We start with an antibody Fv set against a Rieske domain-containing protein. The structures and binding effects you'll meet here are all computed predictions, not measurements.

Our target: MKKITDVKDLKRGASINFEHEGKSYILVKTNNGRIVAYNSVCPHEGGEIVWDGALNKLLCECHLSIFNVDDGSVYKFSSVFDKMDNLTGLKLKIDDNQDIFLI

Our starting design: VH: EVQLQESGPGLAKPSQTLSLTCSVTGSSVSIPRLNWIRKFPGNKLEYMGYISYRGRIYYNPSLKSQISITRDTSKNHYYLQLNSVTTEDTATYYCARRQDNNAFQKVWGTGTTVTVSS VL: DIVLTQSPASLPVSLGQRATISCRASKSLDSGLIDSLHWYQQKPGQPPKPLIYLASLLVSGVPARFSGSGSGTDFTLNIHPVEEEDAATYYCQHQADGLYTFGGGTKLEIK

Numbering runs sequentially along each chain. The third heavy-chain loop lies across the target's strands, touching Ser15, Val50 through Gly53, Leu59 and Leu64. The second reaches target Ser24, while the light chain meets target Leu55, Cys62, Ile66 and Tyr75. Each candidate is built on the best design so far, our baseline, and compared with it.

## Candidate 1

First comes heavy-chain Asn101→His + light-chain Ile34→Leu. The asparagine hydrogen-bonds to target Ser15 and Gly53 and rests on Trp51; the isoleucine touches target Ile66.

With these mutations, the modelled binder appears to bind less tightly. It has no reliable pose, so contacts can't tell us why.

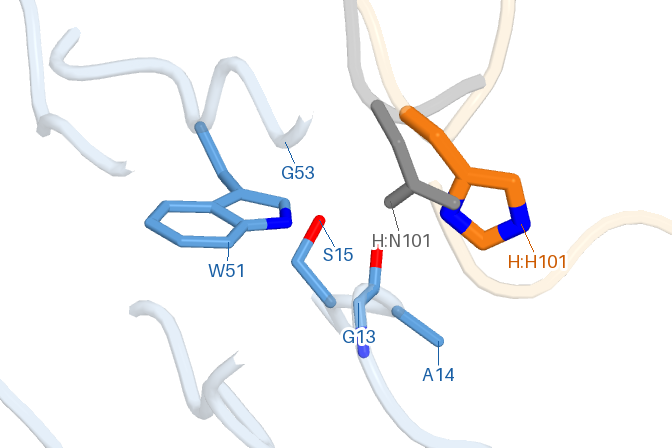
Heavy-chain Asn101→His, old side chain gray and new orange, with target Ser15, Trp51 and Gly53 in blue. Dashes in these pictures mark polar contacts in a single prediction; the text follows the consensus of the predictions, so the two can differ.

## Candidate 2

Next is heavy-chain Tyr53→Arg + light-chain Gly98→Arg. The tyrosine has no steady partner, and the glycine grazes target Glu61.

Put simply, the pair is predicted to make this binder stick more tightly, and it becomes our baseline. Heavy-chain Arg53 forms salt bridges with target Glu19 and Glu48, hydrogen-bonds to Ser40 and touches Asn17. Light-chain Arg98 finds no lasting contact, so matching that acidic patch is the likelier explanation.

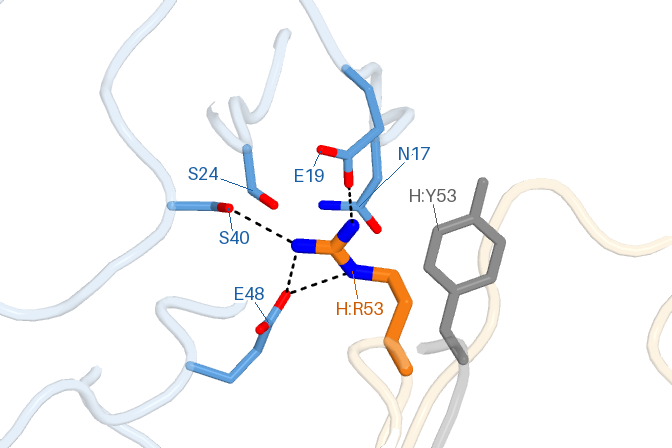
Heavy-chain Tyr53→Arg with target Glu19, Ser40 and Glu48.

## Candidate 3

Now take heavy-chain Arg98→Ile + Asn101→Asp + light-chain Leu33→Val + Asp97→Asn. The old residues touch, respectively, target Val50, the Ser15–Trp51 site, the Ile66–Tyr75 patch and Cys62.

What this does to predicted binding is weaken it. Light-chain Val33 gains contacts, but light-chain Asn97 loses the backbone bond to target Cys62, and heavy-chain Asp101 holds only target Gly53. Those losses may outweigh the gain.

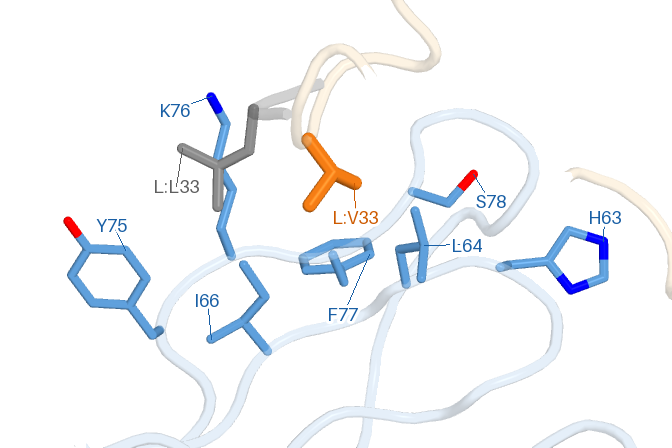
Light-chain Leu33→Val with target Leu64, Ile66 and Lys76.

## Candidate 4

Consider heavy-chain Arg33→Lys + Asn101→Arg. The arginine forms a salt bridge with target Glu61; the asparagine touches target Ala14, Ser15, Trp51 and Gly53.

Computed binding after these mutations is weaker. The lysine keeps the charge but loses the bridge, and the new arginine trades most of asparagine's contacts for target Arg12 and Gly13. Either could be responsible.

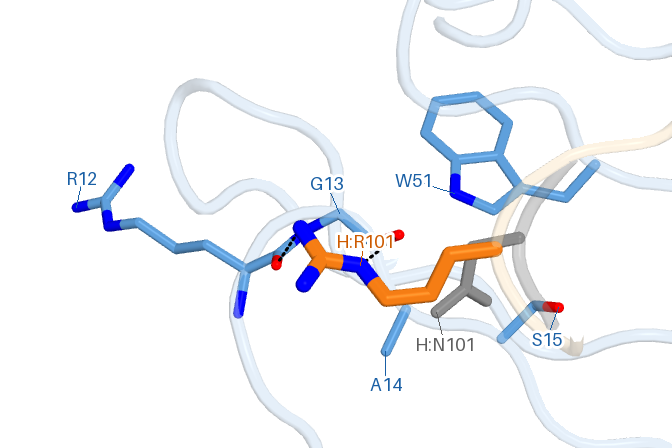
Heavy-chain Asn101→Arg with target Arg12, Gly13 and Ser15.

## Candidate 5

Here is heavy-chain Ile57→Thr + Arg98→Pro + Asn102→Gly + Phe104→Val. The isoleucine has no steady contact; the others meet target Val50, Trp51 and the Leu59–Leu64 pair, respectively.

With this set, the binder appears in the prediction to bind less tightly. The replacements at most graze the target, the pose shifts, and heavy-chain Asn101 loses its hydrogen bonds. Proline and glycine may be reshaping the loop.

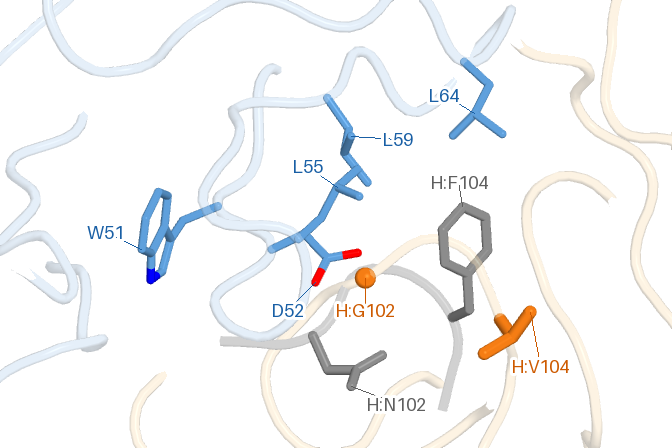
Heavy-chain Asn102→Gly + Phe104→Val with target Trp51, Leu59 and Leu64.

## Candidate 6

Let's try heavy-chain Ala103→Tyr + light-chain Ser36→Gly. The alanine touches target Asp52 and bonds to it through its backbone; the serine brushes target Leu64.

Put simply, we expect this binder to stick more tightly, and both mutations join the baseline. The tyrosine keeps the backbone bond and spreads across target Val50, Leu59, Glu61 and Leu64. Covering that largely hydrophobic surface probably helps.

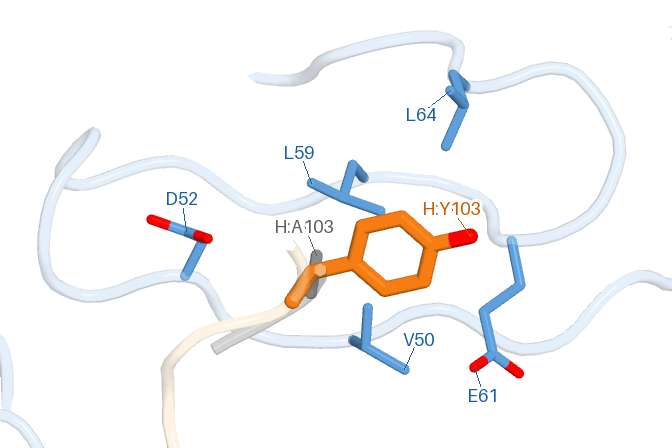
Heavy-chain Ala103→Tyr with target Val50, Leu59 and Leu64.

## Candidate 7

What about heavy-chain Tyr103→Arg + Phe104→Leu? Both rings lie against target Leu59 and Leu64.

What the pair does to predicted binding is weaken it greatly. No dependable pose emerges, so we can only suspect that a charge suits this greasy patch poorly.

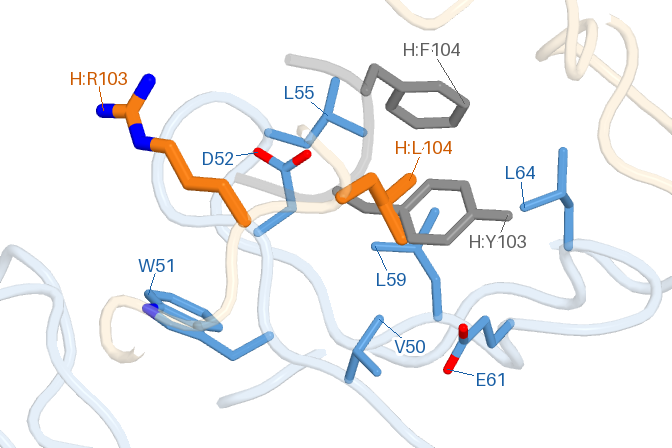
Heavy-chain Tyr103→Arg + Phe104→Leu with target Val50, Leu59 and Leu64.

## Candidate 8

We turn to heavy-chain Arg53→Gln + Asn101→Glu. The arginine bridges target Glu19 and Glu48, and the asparagine occupies the target's Ser15–Trp51 site.

Modelled binding afterward is far weaker. The glutamine merely touches target Glu48, and the glutamate loses target Ser15 and Trp51. Disturbing both polar anchors plausibly explains the large drop.

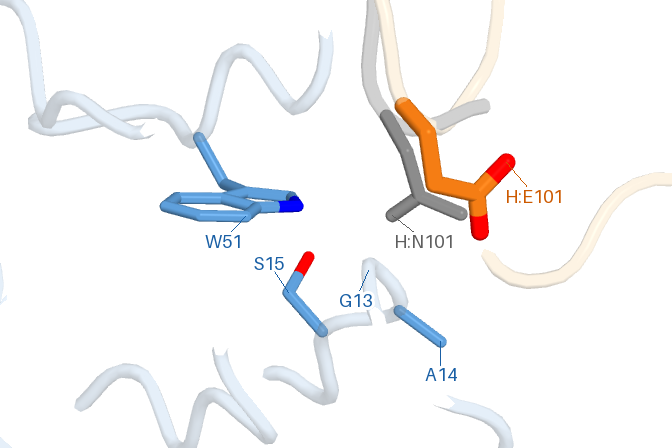
Heavy-chain Asn101→Glu with target Ala14, Ser15 and Trp51.

## Candidate 9

Next, heavy-chain Arg98→Leu + light-chain Ile34→Trp replaces residues resting on target Val50 and Lys76, respectively.

With these mutations, the modelled binder appears to bind far less tightly. Tryptophan may be too bulky, but without a trustworthy pose that's a guess.

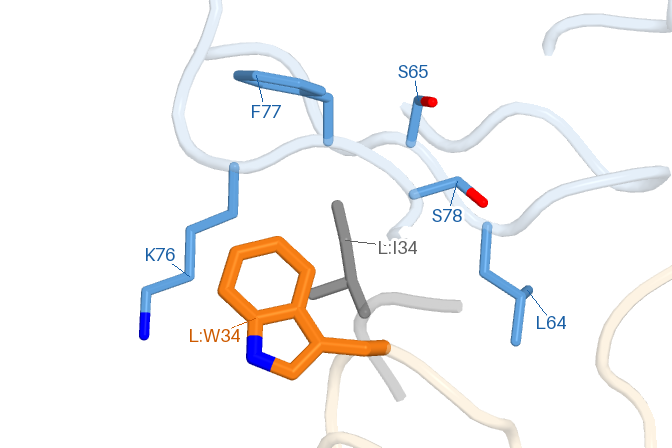
Light-chain Ile34→Trp with target Leu64, Lys76 and Phe77.

## Candidate 10

Take heavy-chain Arg53→Asp + Tyr103→Leu + Phe104→Met + light-chain Leu33→His. The arginine holds the target's acidic patch, the rings cover its hydrophobic patch, and the leucine skims its His63 and Ser78.

Put simply, the set makes this binder stick less tightly in the prediction. The pose moves, and the histidine bonds to the backbone of target His63 and Leu64, but the heavy-chain replacements hardly touch anything. The target's glutamates probably repel the aspartate.

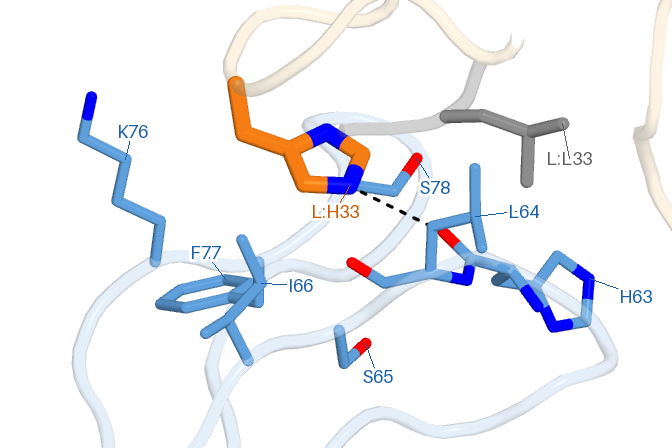
Light-chain Leu33→His with target His63, Leu64 and Lys76, the old binder laid onto the new pose.

## Candidate 11

Now consider heavy-chain Arg54→Pro + Tyr103→Phe. The arginine grazes target Ser24, Val41 and Glu48; the tyrosine covers the hydrophobic patch.

What this does to computed binding is weaken it. Phenylalanine keeps most contacts but loses target Leu59, and proline has no steady partner. The missing hydroxyl or a stiffened loop could be the cause.

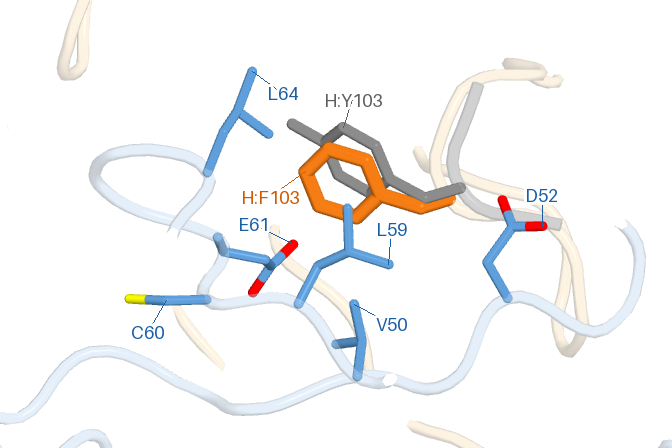
Heavy-chain Tyr103→Phe with target Val50, Leu59 and Glu61.

## Candidate 12

Here is heavy-chain Ser30→Thr + Lys106→Gly + light-chain Ala55→Leu + Asp97→Asn. The aspartate sits near the like-charged target Glu45; the others lack steady contacts.

Predicted binding after these mutations is stronger, and all four enter the baseline. The asparagine makes a backbone bond with target Cys62 and touches His63. Heavy-chain Arg53, Arg54 and Arg56 gain contacts, though heavy-chain Phe104 leaves the hydrophobic patch. Relieved repulsion may contribute, but nothing isolates it, and candidate 3 carries the same asparagine without an overall gain.

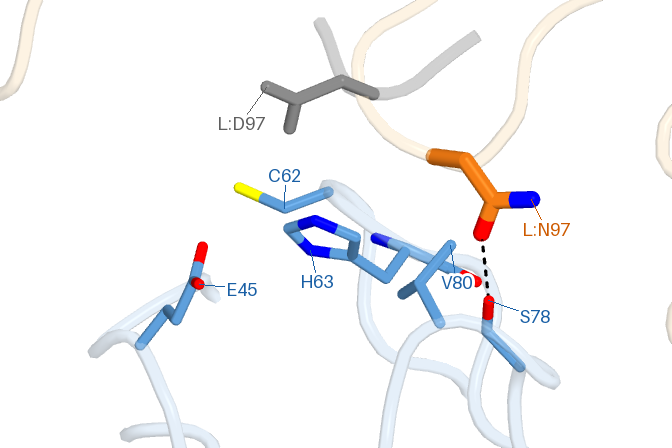
Light-chain Asp97→Asn with target Glu45, Cys62 and His63.

## Candidate 13

Let's try heavy-chain Asn101→Tyr + light-chain Leu33→Asp. The asparagine still occupies the target's Ser15–Trp51 site, while the leucine now has no steady partner.

With this pair, the modelled binder appears to bind less tightly. The aspartate hydrogen-bonds to target Ser79, but the tyrosine retains only the backbone bond to target Gly53. The site seems to need asparagine's compact amide.

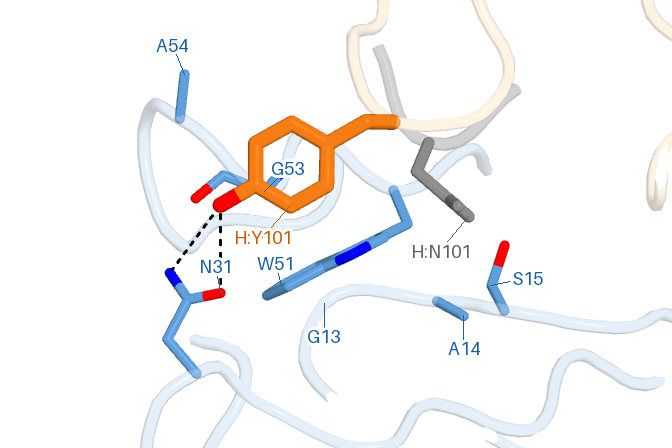
Heavy-chain Asn101→Tyr with target Ser15, Trp51 and Gly53.

## Candidate 14

What about light-chain Leu33→Met + Tyr53→Phe? The leucine is unengaged; the tyrosine, a framework residue, touches and hydrogen-bonds to target Asp52.

Put simply, this binder is predicted to stick far less tightly. Methionine is also unengaged, while phenylalanine rests on target Leu55 instead, and several heavy-chain contacts disappear. The lost hydroxyl is our likeliest suspect.

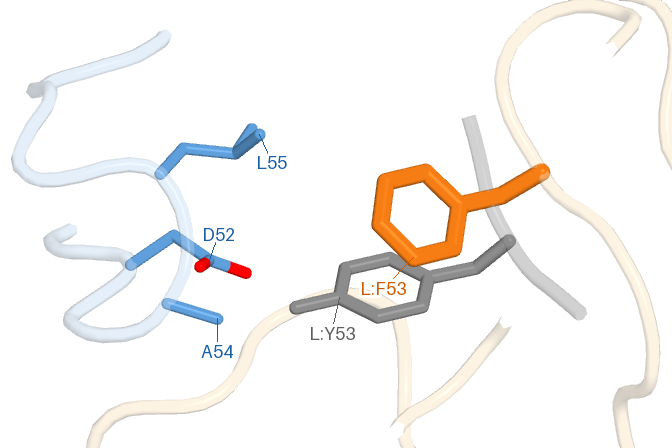
Light-chain Tyr53→Phe with target Asp52 and Leu55.

## Candidate 15

Next is heavy-chain Arg53→Leu + Arg56→Lys. The first arginine bridges target Glu19 and Glu48; the second bonds to the backbone of target Glu45 and Gly46.

What these mutations do to expected binding is weaken it. Neither replacement holds a contact, and heavy-chain Arg54 loses its bridge to target Glu48. This patch apparently rewards arginine's combination of charge and hydrogen-bond donors.

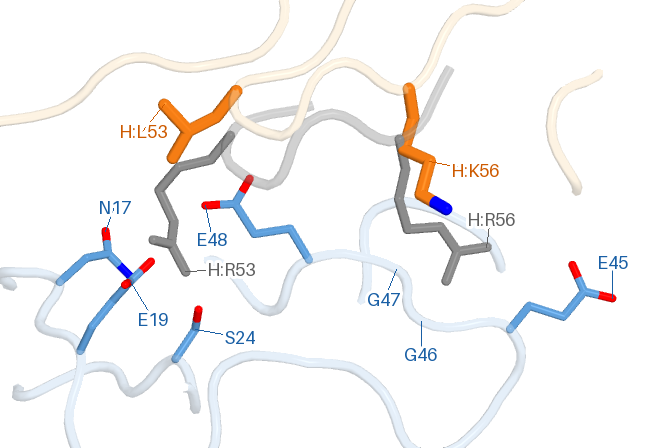
Heavy-chain Arg53→Leu + Arg56→Lys with target Glu19, Glu45 and Glu48.

## Candidate 16

Take heavy-chain Arg33→His + light-chain Leu33→Glu. The arginine pairs with target Glu61, and the leucine has no lasting contact.

Computed binding after this pair is weaker. Histidine offers target Glu61 a hydrogen bond in place of the salt bridge, probably a poor trade, and the new glutamate finds no partner.

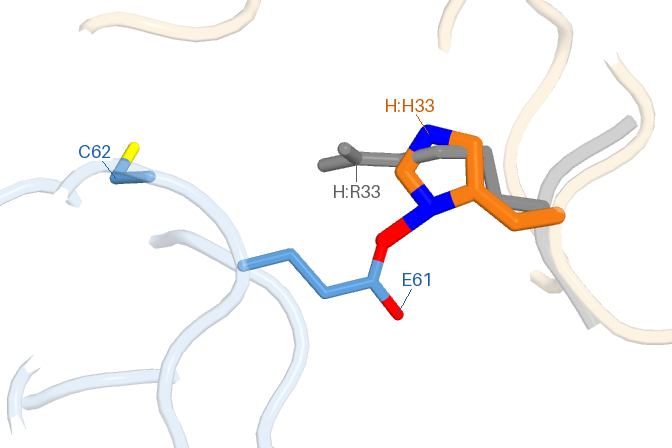
Heavy-chain Arg33→His with target Glu61 and Cys62.

## Candidate 17

Consider heavy-chain Asn102→Ser + light-chain Ser56→Pro. The asparagine bonds backbone to backbone with target Trp51; the light-chain serine is unengaged.

With these mutations, the modelled binder appears to bind about as tightly, so the baseline stays. The proline makes no steady contact, and the backbone bond survives, presumably because serine supports the same loop shape.

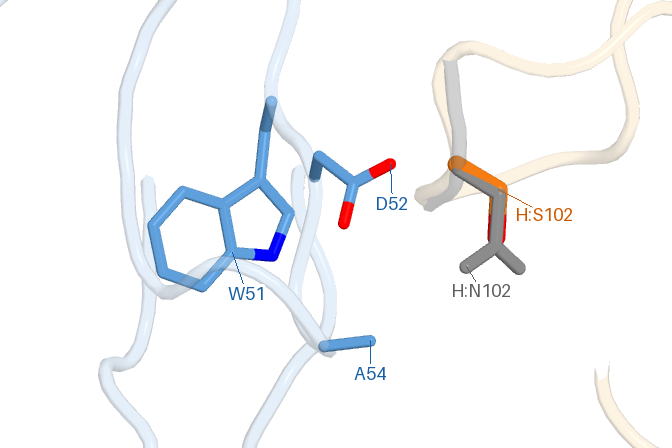
Heavy-chain Asn102→Ser with target Trp51 and Asp52.

## What this target wants

Our best design is candidate 12, which also carries the mutations of candidates 2 and 6. Its interface is confidently modelled, and it is predicted to bind far better than the start.

Its sequence: VH: EVQLQESGPGLAKPSQTLSLTCSVTGSSVTIPRLNWIRKFPGNKLEYMGYISRRGRIYYNPSLKSQISITRDTSKNHYYLQLNSVTTEDTATYYCARRQDNNYFQGVWGTGTTVTVSS VL: DIVLTQSPASLPVSLGQRATISCRASKSLDSGLIDGLHWYQQKPGQPPKPLIYLLSLLVSGVPARFSGSGSGTDFTLNIHPVEEEDAATYYCQHQANRLYTFGGGTKLEIK

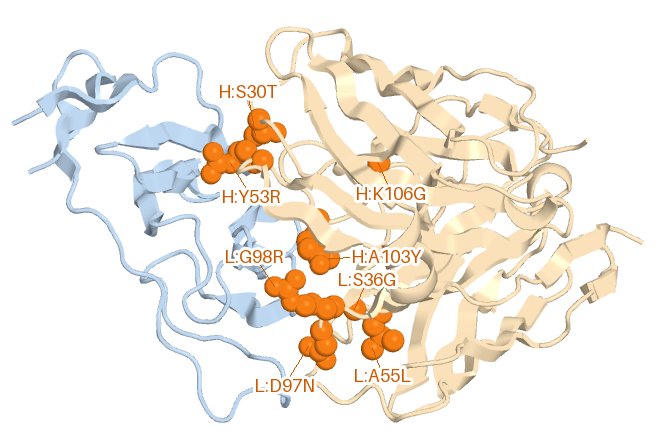
The whole final complex, target pale blue and binder pale orange, with side chains that differ from the start as orange spheres.

So what should you take away? The predictions favor arginines facing the target's acidic surface: heavy-chain 53 at Glu19 and Glu48, 54 at Glu48, 56 at the Glu45–Gly46 backbone, and 33 at Glu61. They favor heavy-chain Tyr103 over target Val50, Leu59 and Leu64, with heavy-chain Arg98 alongside. They also favor precise polar partners: heavy-chain Asn101 at target Ser15, light-chain Tyr53 at target Asp52, and probably a neutral light-chain 97 near target Glu45.

They argue against removing those arginines, placing acids beside the target's glutamates, or replacing either tyrosine or heavy-chain Asn101. And because these mutations always come in groups, each preference remains an inference.